# Tracing mutations in a minibinder against a PEP-CTERM protein

The target was a PEP-CTERM putative exosortase interaction domain protein from Oxalobacteraceae, or possibly one domain of it: MQLKPLLLAAMLVASGSAFADNYTPPTIEMEGSSPLYTVASFGTFHMAGLFTDTYNFIYRGGEPGFAGVVFHSHLNNLLEHSPINFTSASMNGTPIPIRNRELTSDAYLTGVPTDGLVTLIIHGYTTSDHGSYSGALSVVTGVPEPATYGMMLGGLALLGGLAWRRRTV

The starting design was a 72-residue helical minibinder: SEELRKKIEELAKIVNKFVEENIMDGDITEDELLKKLAELGEEIKEKFNDPNVDLVALYWFGFAYQAFLGRN

Modelled complex:
Amino acid sequence: MQLKPLLLAAMLVASGSAFADNYTPPTIEMEGSSPLYTVASFGTFHMAGLFTDTYNFIYRGGEPGFAGVVFHSHLNNLLEHSPINFTSASMNGTPIPIRNRELTSDAYLTGVPTDGLVTLIIHGYTTSDHGSYSGALSVVTGVPEPATYGMMLGGLALLGGLAWRRRTV
Amino acid sequence: SEELRKKIEELAKIVNKFVEENIMDGDITEDELLKKLAELGEEIKEKFNDPNVDLVALYWFGFAYQAFLGRN
């Protein structure tokens, strides 16, 4: 059995049992290079209707830092015309700018303070049978000391890789 | 340090405004985005004169590019 179908089936069963479409997973442990940079991906799907999703993220060390988030909903397939509409969202109480468009709904915010816990709350609705969204959340901690030049080079390599993708396409 | 934290808070305002104006509300092409990010990187370098701020900016530019890809 493929992992994706099993995970999807488990989510559908849990949703039916709760009578609510709200998604509140267990706390997510972020991954990445400690102490500087951690990241997690997140996302879910919804049946038609209103929802409120709550995500809690913790990161190794728990040092003070700054969180950033990006998430999107796209038109799911050829027969569906609307992405999820996000009505509001917040990260540690700071409102997240949202744009709901014909083909995509998008959100982005960075620089939100955190002391070890990030709580992301997303309110929205969908009119389609299966609306979904996904995103990534990061925390930058222990803003670099001189010993972090390797991470600086890593960041430059990432940007170079993005530029390379353009040139090879 | 508190001075660096204040710089990072100011950086966040600059980057969030850039993303809102150019990616969320604009019709920027990928070529234009990469050019504007390079220019913004130089402006940040001149404004803060701090390699730690430059590194954080690079990470947040990566998220900005993700926002561009998700929108398009």

Let us begin with the site, a surface of target strands edged by loops. The binder's first helix ran past target Phe66, Thr110, Tyr108 and Arg99. Its third helix lay across target Gly68, Val69 and Val70, extending to Tyr37 on one side and His74 on the other.

Everything said here about binding rests on computed structures and computed outcomes, with no laboratory measurement behind either. Each mutant was built from and compared with the best design so far, which we will call the parent. All mutations were in the binder.

## V56W+F63L

The first mutant carried V56W+F63L, both in helix 3, and predicted affinity was about unchanged. Val56 had only grazed the target, whereas Trp56 met target Phe66, Val140 and Gly142 and hydrogen-bonded to the Gly142 backbone. Leu63 still covered target Gly68 to Val70, but exchanged Ala136 to Ser138 for Tyr108. The mutations may have offset each other, or neither may have mattered much. The starting design remained the parent.

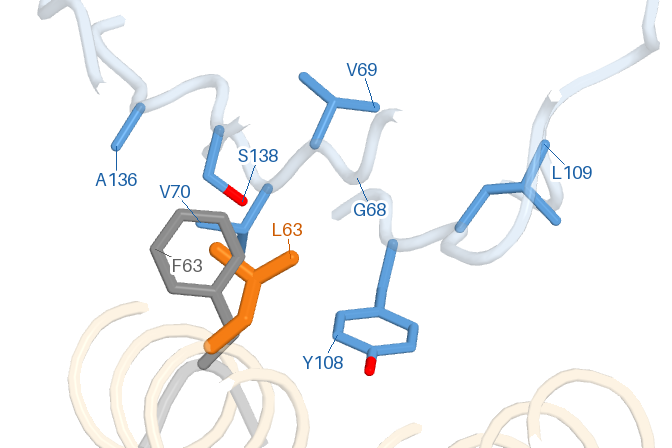
F63L near target Gly68, Val69, Val70 and Tyr108, with the old side chain in gray, the new one in orange and target residues in blue. Throughout, dashed lines are the polar contacts of just the one model drawn; a bond that most other predictions lack is treated as absent in the text.

## N16S+F63G

Combining N16S in helix 1 with F63G in helix 3 gave a large predicted loss. In the parent, Asn16 hydrogen-bonded to the backbone of target Thr110, and Phe63 covered the strand surface around target Gly68. The mutant could not be placed with confidence, so its contacts are unknown. Glycine plausibly left a cavity and loosened the helix, but we cannot separate its effect from the serine's.

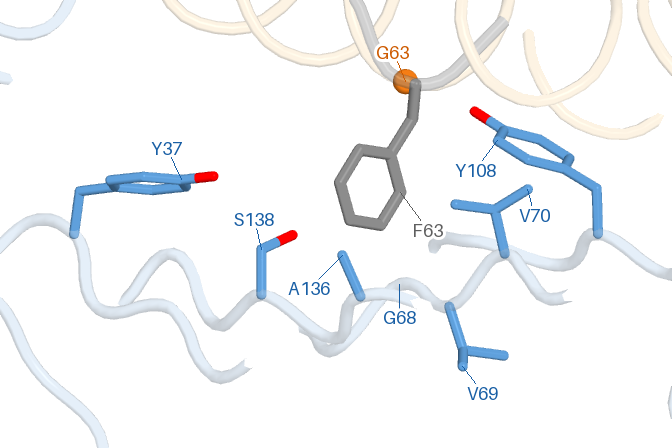
F63G beside target Gly68, Val69, Val70, Ala136 and Ser138.

## V19M

Predicted affinity decreased with V19M, in helix 1. Both valine and methionine rested against target Tyr108. Nearby, binder Met24 left target Ala107 for Ile98 and a backbone hydrogen bond to Arg99, while binder Phe63 reached Tyr108. The longer side chain may have disturbed the local fit, though the contacts give no clear cause.

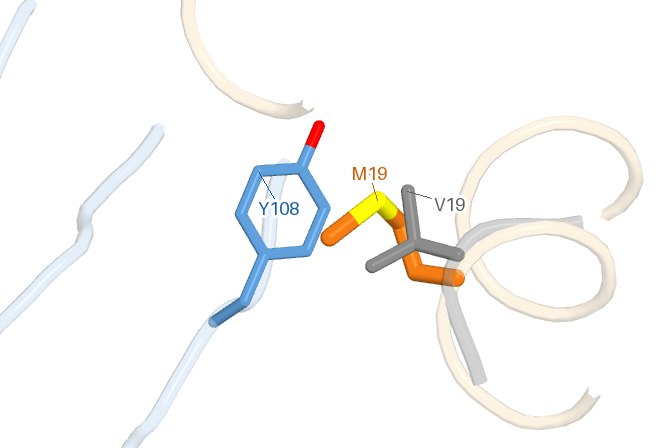
V19M next to target Tyr108.

## Y59F

Y59F, in helix 3, had a negative predicted effect. Tyr59 lay against target Tyr37, and Phe59 kept that contact while adding target Ser138 and Val140. Since the mutation removed only a hydroxyl, that polar group may have suited this spot, although no specific hydrogen bond accounted for it.

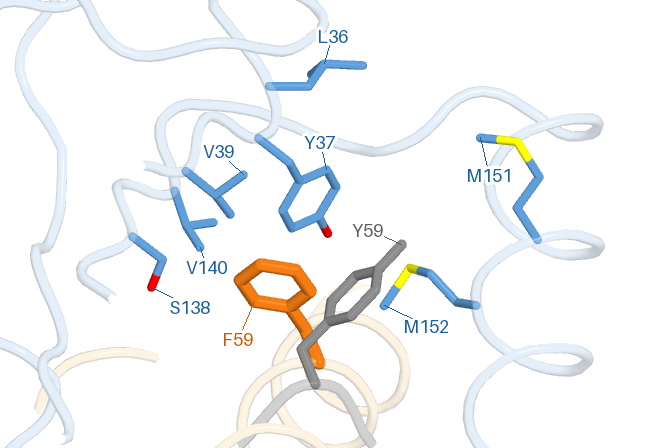
Y59F among target Tyr37, Ser138 and Val140.

## L34V+Y59W

Pairing L34V in helix 2 with Y59W in helix 3 produced a predicted loss. Position 34 had no stable target contact before or after. Trp59 retained target Tyr37, hydrogen-bonded to Ser138 and reached Val140, Met152 and Leu156. The binder also shifted, and its Trp60 lost a hydrogen bond to target Thr110 as its Asn16 gained one. The larger ring may have caused that movement, but neither mutation was tried alone.

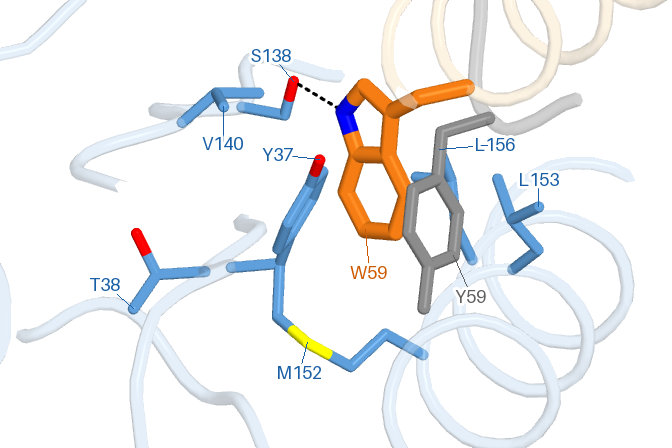
Y59W with target Tyr37, Ser138, Val140, Met152 and Leu156.

## E9L+K35E

E9L in helix 1, together with K35E in helix 2, brought a predicted gain. Like the glutamate before it, Leu9 touched target Phe66, but it offered that aromatic ring a nonpolar partner. Lys35 had made no lasting contact, whereas Glu35 formed a salt bridge with target Arg167. Binder Phe63 and Ala64 also settled against target Tyr108. Either mutation, or both, could have been responsible, and this mutant became the parent.

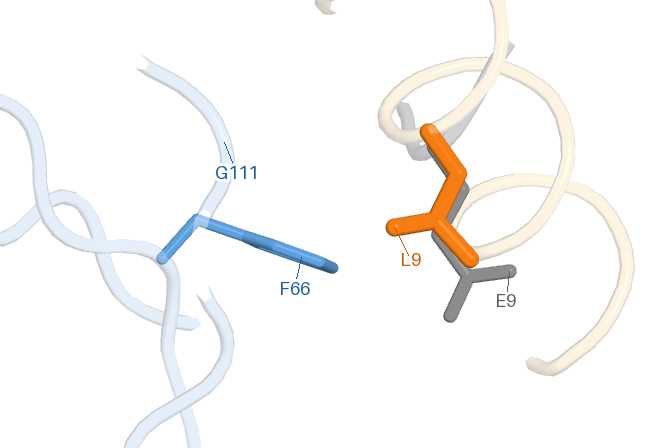
E9L beside target Phe66 and Gly111.

## L34F

For L34F, in helix 2, the predicted effect was roughly neutral. Leu34 had no consistent partner on the target, while Phe34 reached target Ala163 and Arg167. These contacts lay outside the main site and apparently added little, so the mutation was not kept.

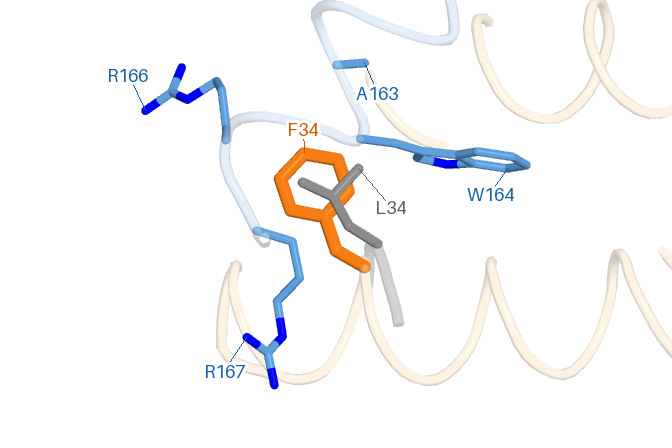
L34F near target Ala163, Trp164, Arg166 and Arg167.

## Q66Y

Q66Y, in helix 3, lowered predicted affinity. Gln66 had touched target Val70, and the tyrosine extended that contact to His72, Gly135 and Ala136. Meanwhile, binder Ala64 came away from target Tyr108. Making room for the ring may have cost a more useful fit nearby.

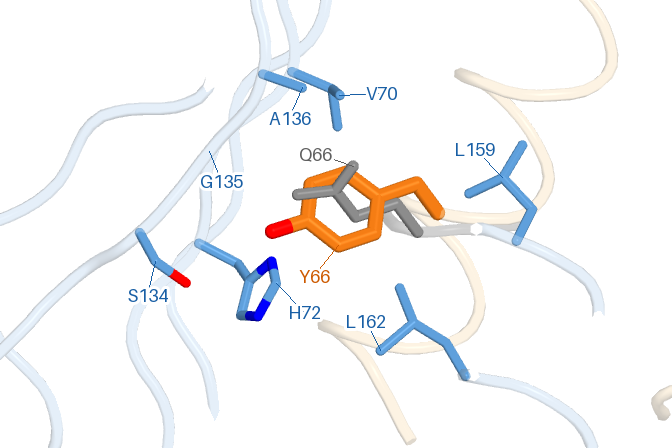
Q66Y with target Val70, His72, Gly135 and Ala136.

## E20A

With E20A, in helix 1, predicted affinity decreased sharply. Glu20 had formed a salt bridge with target Arg99, and the short, uncharged alanine found no stable partner. Binder Leu55 also lost touch with target Met152. The simplest inference is that pairing an acid with Arg99 mattered greatly, and that the binder's Asp25 could not do that job alone.

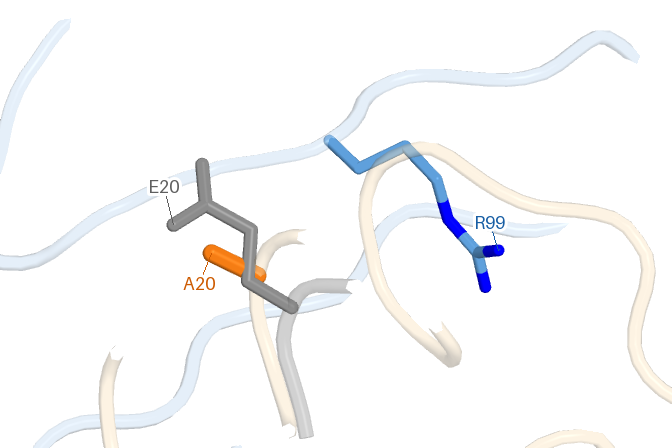
E20A opposite target Arg99.

## W60L

The predicted effect of W60L, in helix 3, was negative. Trp60 had covered target Thr110 and Gly111 and made a backbone hydrogen bond with target Tyr108. Leu60 kept only Thr110, and binder Ala64 lost Tyr108. Leucine lacks tryptophan's broad face and ring NH, which probably explains the poorer fit. A new salt bridge between binder Asp31 and target Arg166 did not make up the difference.

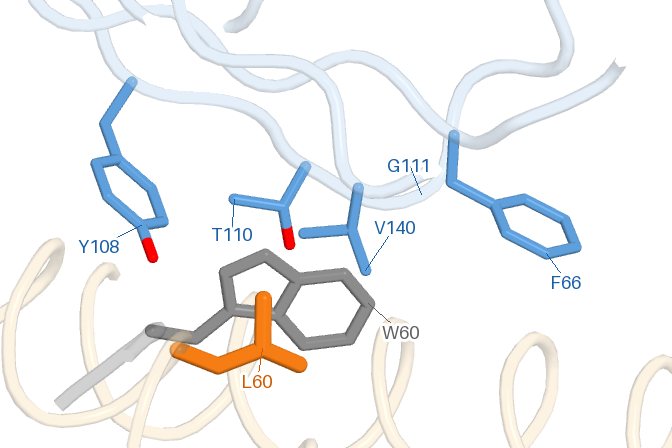
W60L near target Tyr108, Thr110 and Gly111.

## A67F

Predicted affinity increased with A67F, in helix 3. Alanine had reached only target Tyr108. Phe67 also met Val70, His72, Asp106 and Ala107, with a backbone hydrogen bond to His72, so the ring appeared to fill unused space across the strands.

Among other adjustments, binder Arg71 gained a salt bridge with target Asp106, while binder Trp60 reached target Phe66 but lost its hydrogen bond to Tyr108. A67F joined E9L+K35E in the parent.

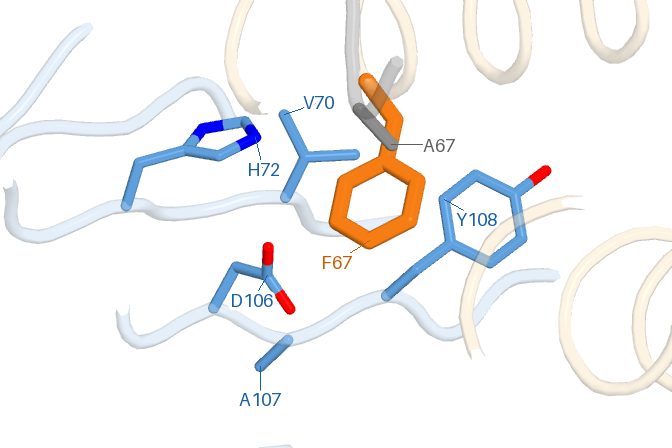
A67F among target Val70, His72, Asp106, Ala107 and Tyr108.

## F63M

One turn back along helix 3, F63M had a positive predicted effect. Methionine kept target Gly68 and Val69, gave up Val70, Ala136 and Ser138, and picked up Tyr108. Binder Met24 also reached Tyr108, and binder Trp60 recovered its backbone hydrogen bond there. With the bulky Phe67 now close by, a flexible chain may have fitted better than another rigid ring. F63M was carried forward into the parent.

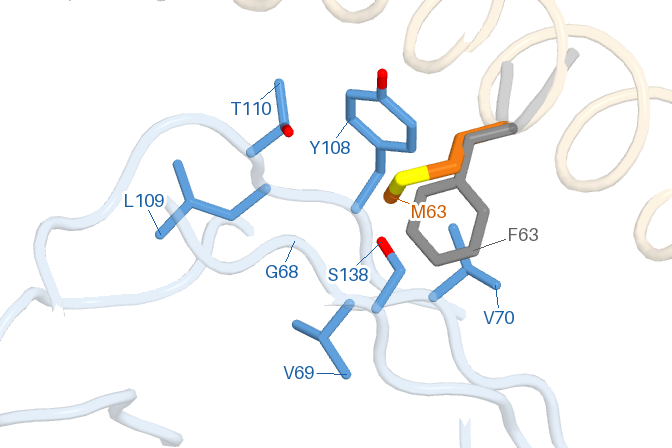
F63M beside target Gly68, Val69, Val70 and Tyr108.

## V19I

V19I, in helix 1, led to a predicted loss. Isoleucine touched target Tyr108 as valine had, but binder Met24 and Met63 both lost that tyrosine, and Met24 moved from target Ala107 to Ile98. Recall that V19M prompted the same move. Together, these mutants suggest that position 19 had little room for anything larger than valine.

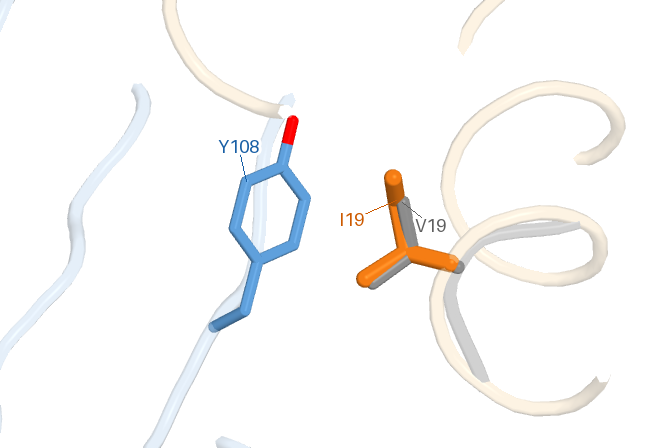
V19I next to target Tyr108.

## A12V

A12V, also in helix 1, decreased predicted affinity. Both side chains sat against target Gly111, and the unchanged contacts do not explain the result. Crowding is one possibility, and valine's weaker preference for helices is another.

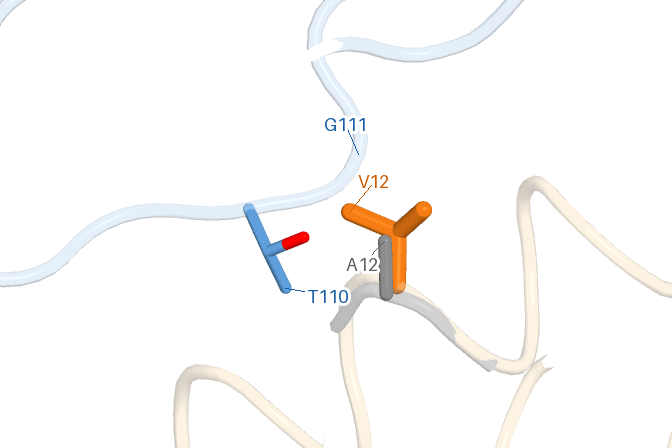
A12V near target Thr110 and Gly111.

## F67V

A predicted loss followed F67V, in helix 3. Of the target surface that Phe67 had covered, valine retained only Tyr108, and the hydrogen bond to target His72 disappeared. Binder Met24 and Met63 left Tyr108, and binder Arg71 lost its salt bridge with target Asp106. Valine seemed too short to span the strands, and new contacts along helix 1 did not compensate.

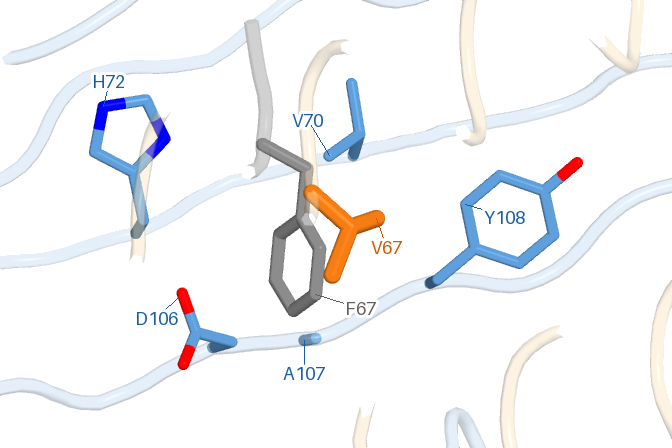
F67V with target Val70, His72, Asp106, Ala107 and Tyr108.

## M24R

For M24R, in helix 1, the predicted effect was strongly negative. Met24 had nestled among target Pro97, Arg99, Ala107 and Tyr108. Arginine stayed against Arg99, formed a salt bridge with target Asp106 and made backbone hydrogen bonds with Asp106 and Arg101.

However, binder Glu20 lost its salt bridge with Arg99, and binder Trp60 lost its hydrogen bond to target Thr110. Placing a positive charge beside the target's arginines probably sacrificed both nonpolar packing and a valuable existing charge pair.

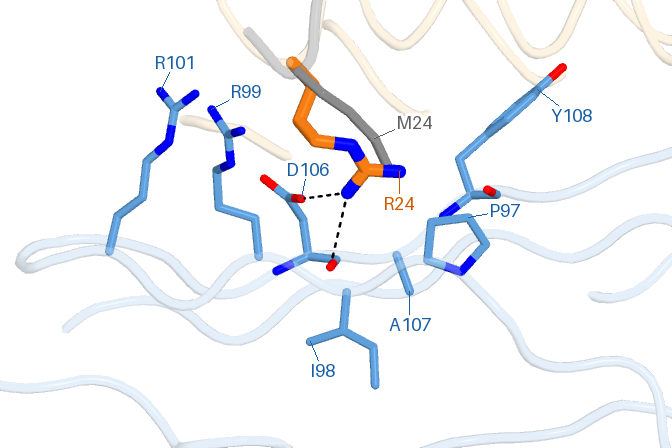
M24R among target Pro97, Arg99, Arg101, Asp106 and Tyr108.

## A64G

A64G, in helix 3, caused a large predicted loss. The alanine methyl had pressed against target Tyr108, which glycine hardly reached. Binder Met24 also lost target Ala107 and Tyr108. That small methyl may have supported the packing around the tyrosine, and glycine's flexibility may have weakened the helix as well.

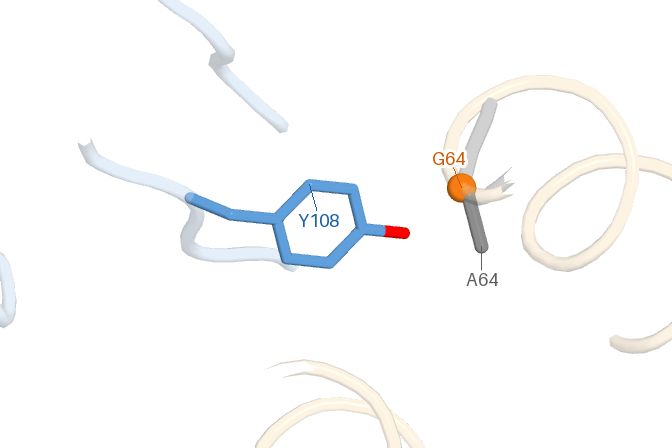
A64G beside target Tyr108, with the old binder laid onto the new pose.

## F67A

Predicted affinity decreased with F67A, which restored the starting residue in helix 3. Where the ring had spanned the strands, alanine only brushed target Val70 and Tyr108, and binder Met24 and Ala64 both lost Tyr108. Binder Met63 reached Val70 but apparently could not stand in for the ring. As with F67V, the smaller side chain seemed to leave useful space empty, and the parent stayed.

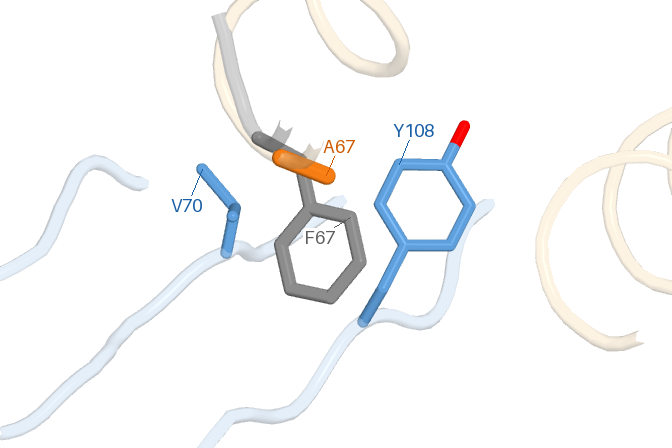
F67A near target Val70 and Tyr108, with the old binder laid onto the new pose.

## E9L+K35E+F63M+A67F

The best design overall carried E9L+K35E+F63M+A67F, with a confidently modelled interface and a large predicted gain over the start.

Its sequence was: SEELRKKILELAKIVNKFVEENIMDGDITEDELLEKLAELGEEIKEKFNDPNVDLVALYWFGMAYQFFLGRN

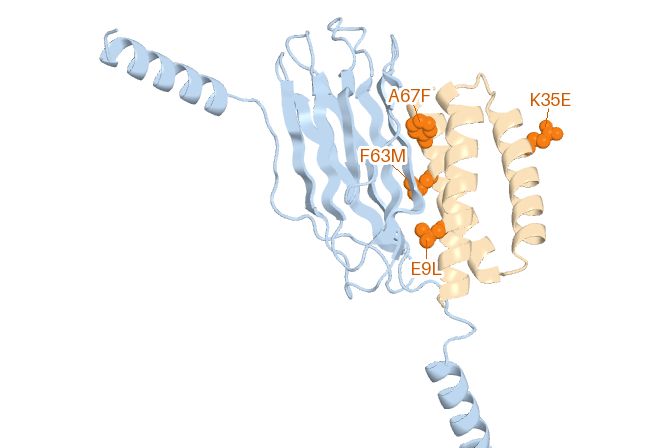
The whole final complex, with the target in pale blue, the binder in pale orange and the side chains that differ from the start as orange spheres.

So what does this target want from a binder? The predictions favored, above all, a close nonpolar fit around target Tyr108, supplied by binder Val19, Met24, Met63, Ala64 and Phe67. Size mattered at these positions. An aromatic ring did better than small residues at 67, flexible methionine suited 63 once that ring was present, valine was large enough at 19, and alanine did far better than glycine at 64.

Around that center, the predictions favored an acid at binder position 20 facing target Arg99, tryptophan at 60 over target Thr110 and Gly111, tyrosine at 59 beside target Tyr37, and alanine at 12 against target Gly111. Binder Leu9 and Glu35 were supported only as a pair. Leu9 still touched target Phe66 in the final model, whereas the Glu35 salt bridge was no longer evident.

The predictions disfavored removing the charge at binder position 20, putting arginine at 24 or glycine at 64, and adding bulk at 12, 19 or 66. Touching more of the target was often not enough, and a new contact was generally a poor trade when it disturbed the packing around target Tyr108 or the salt bridge to target Arg99.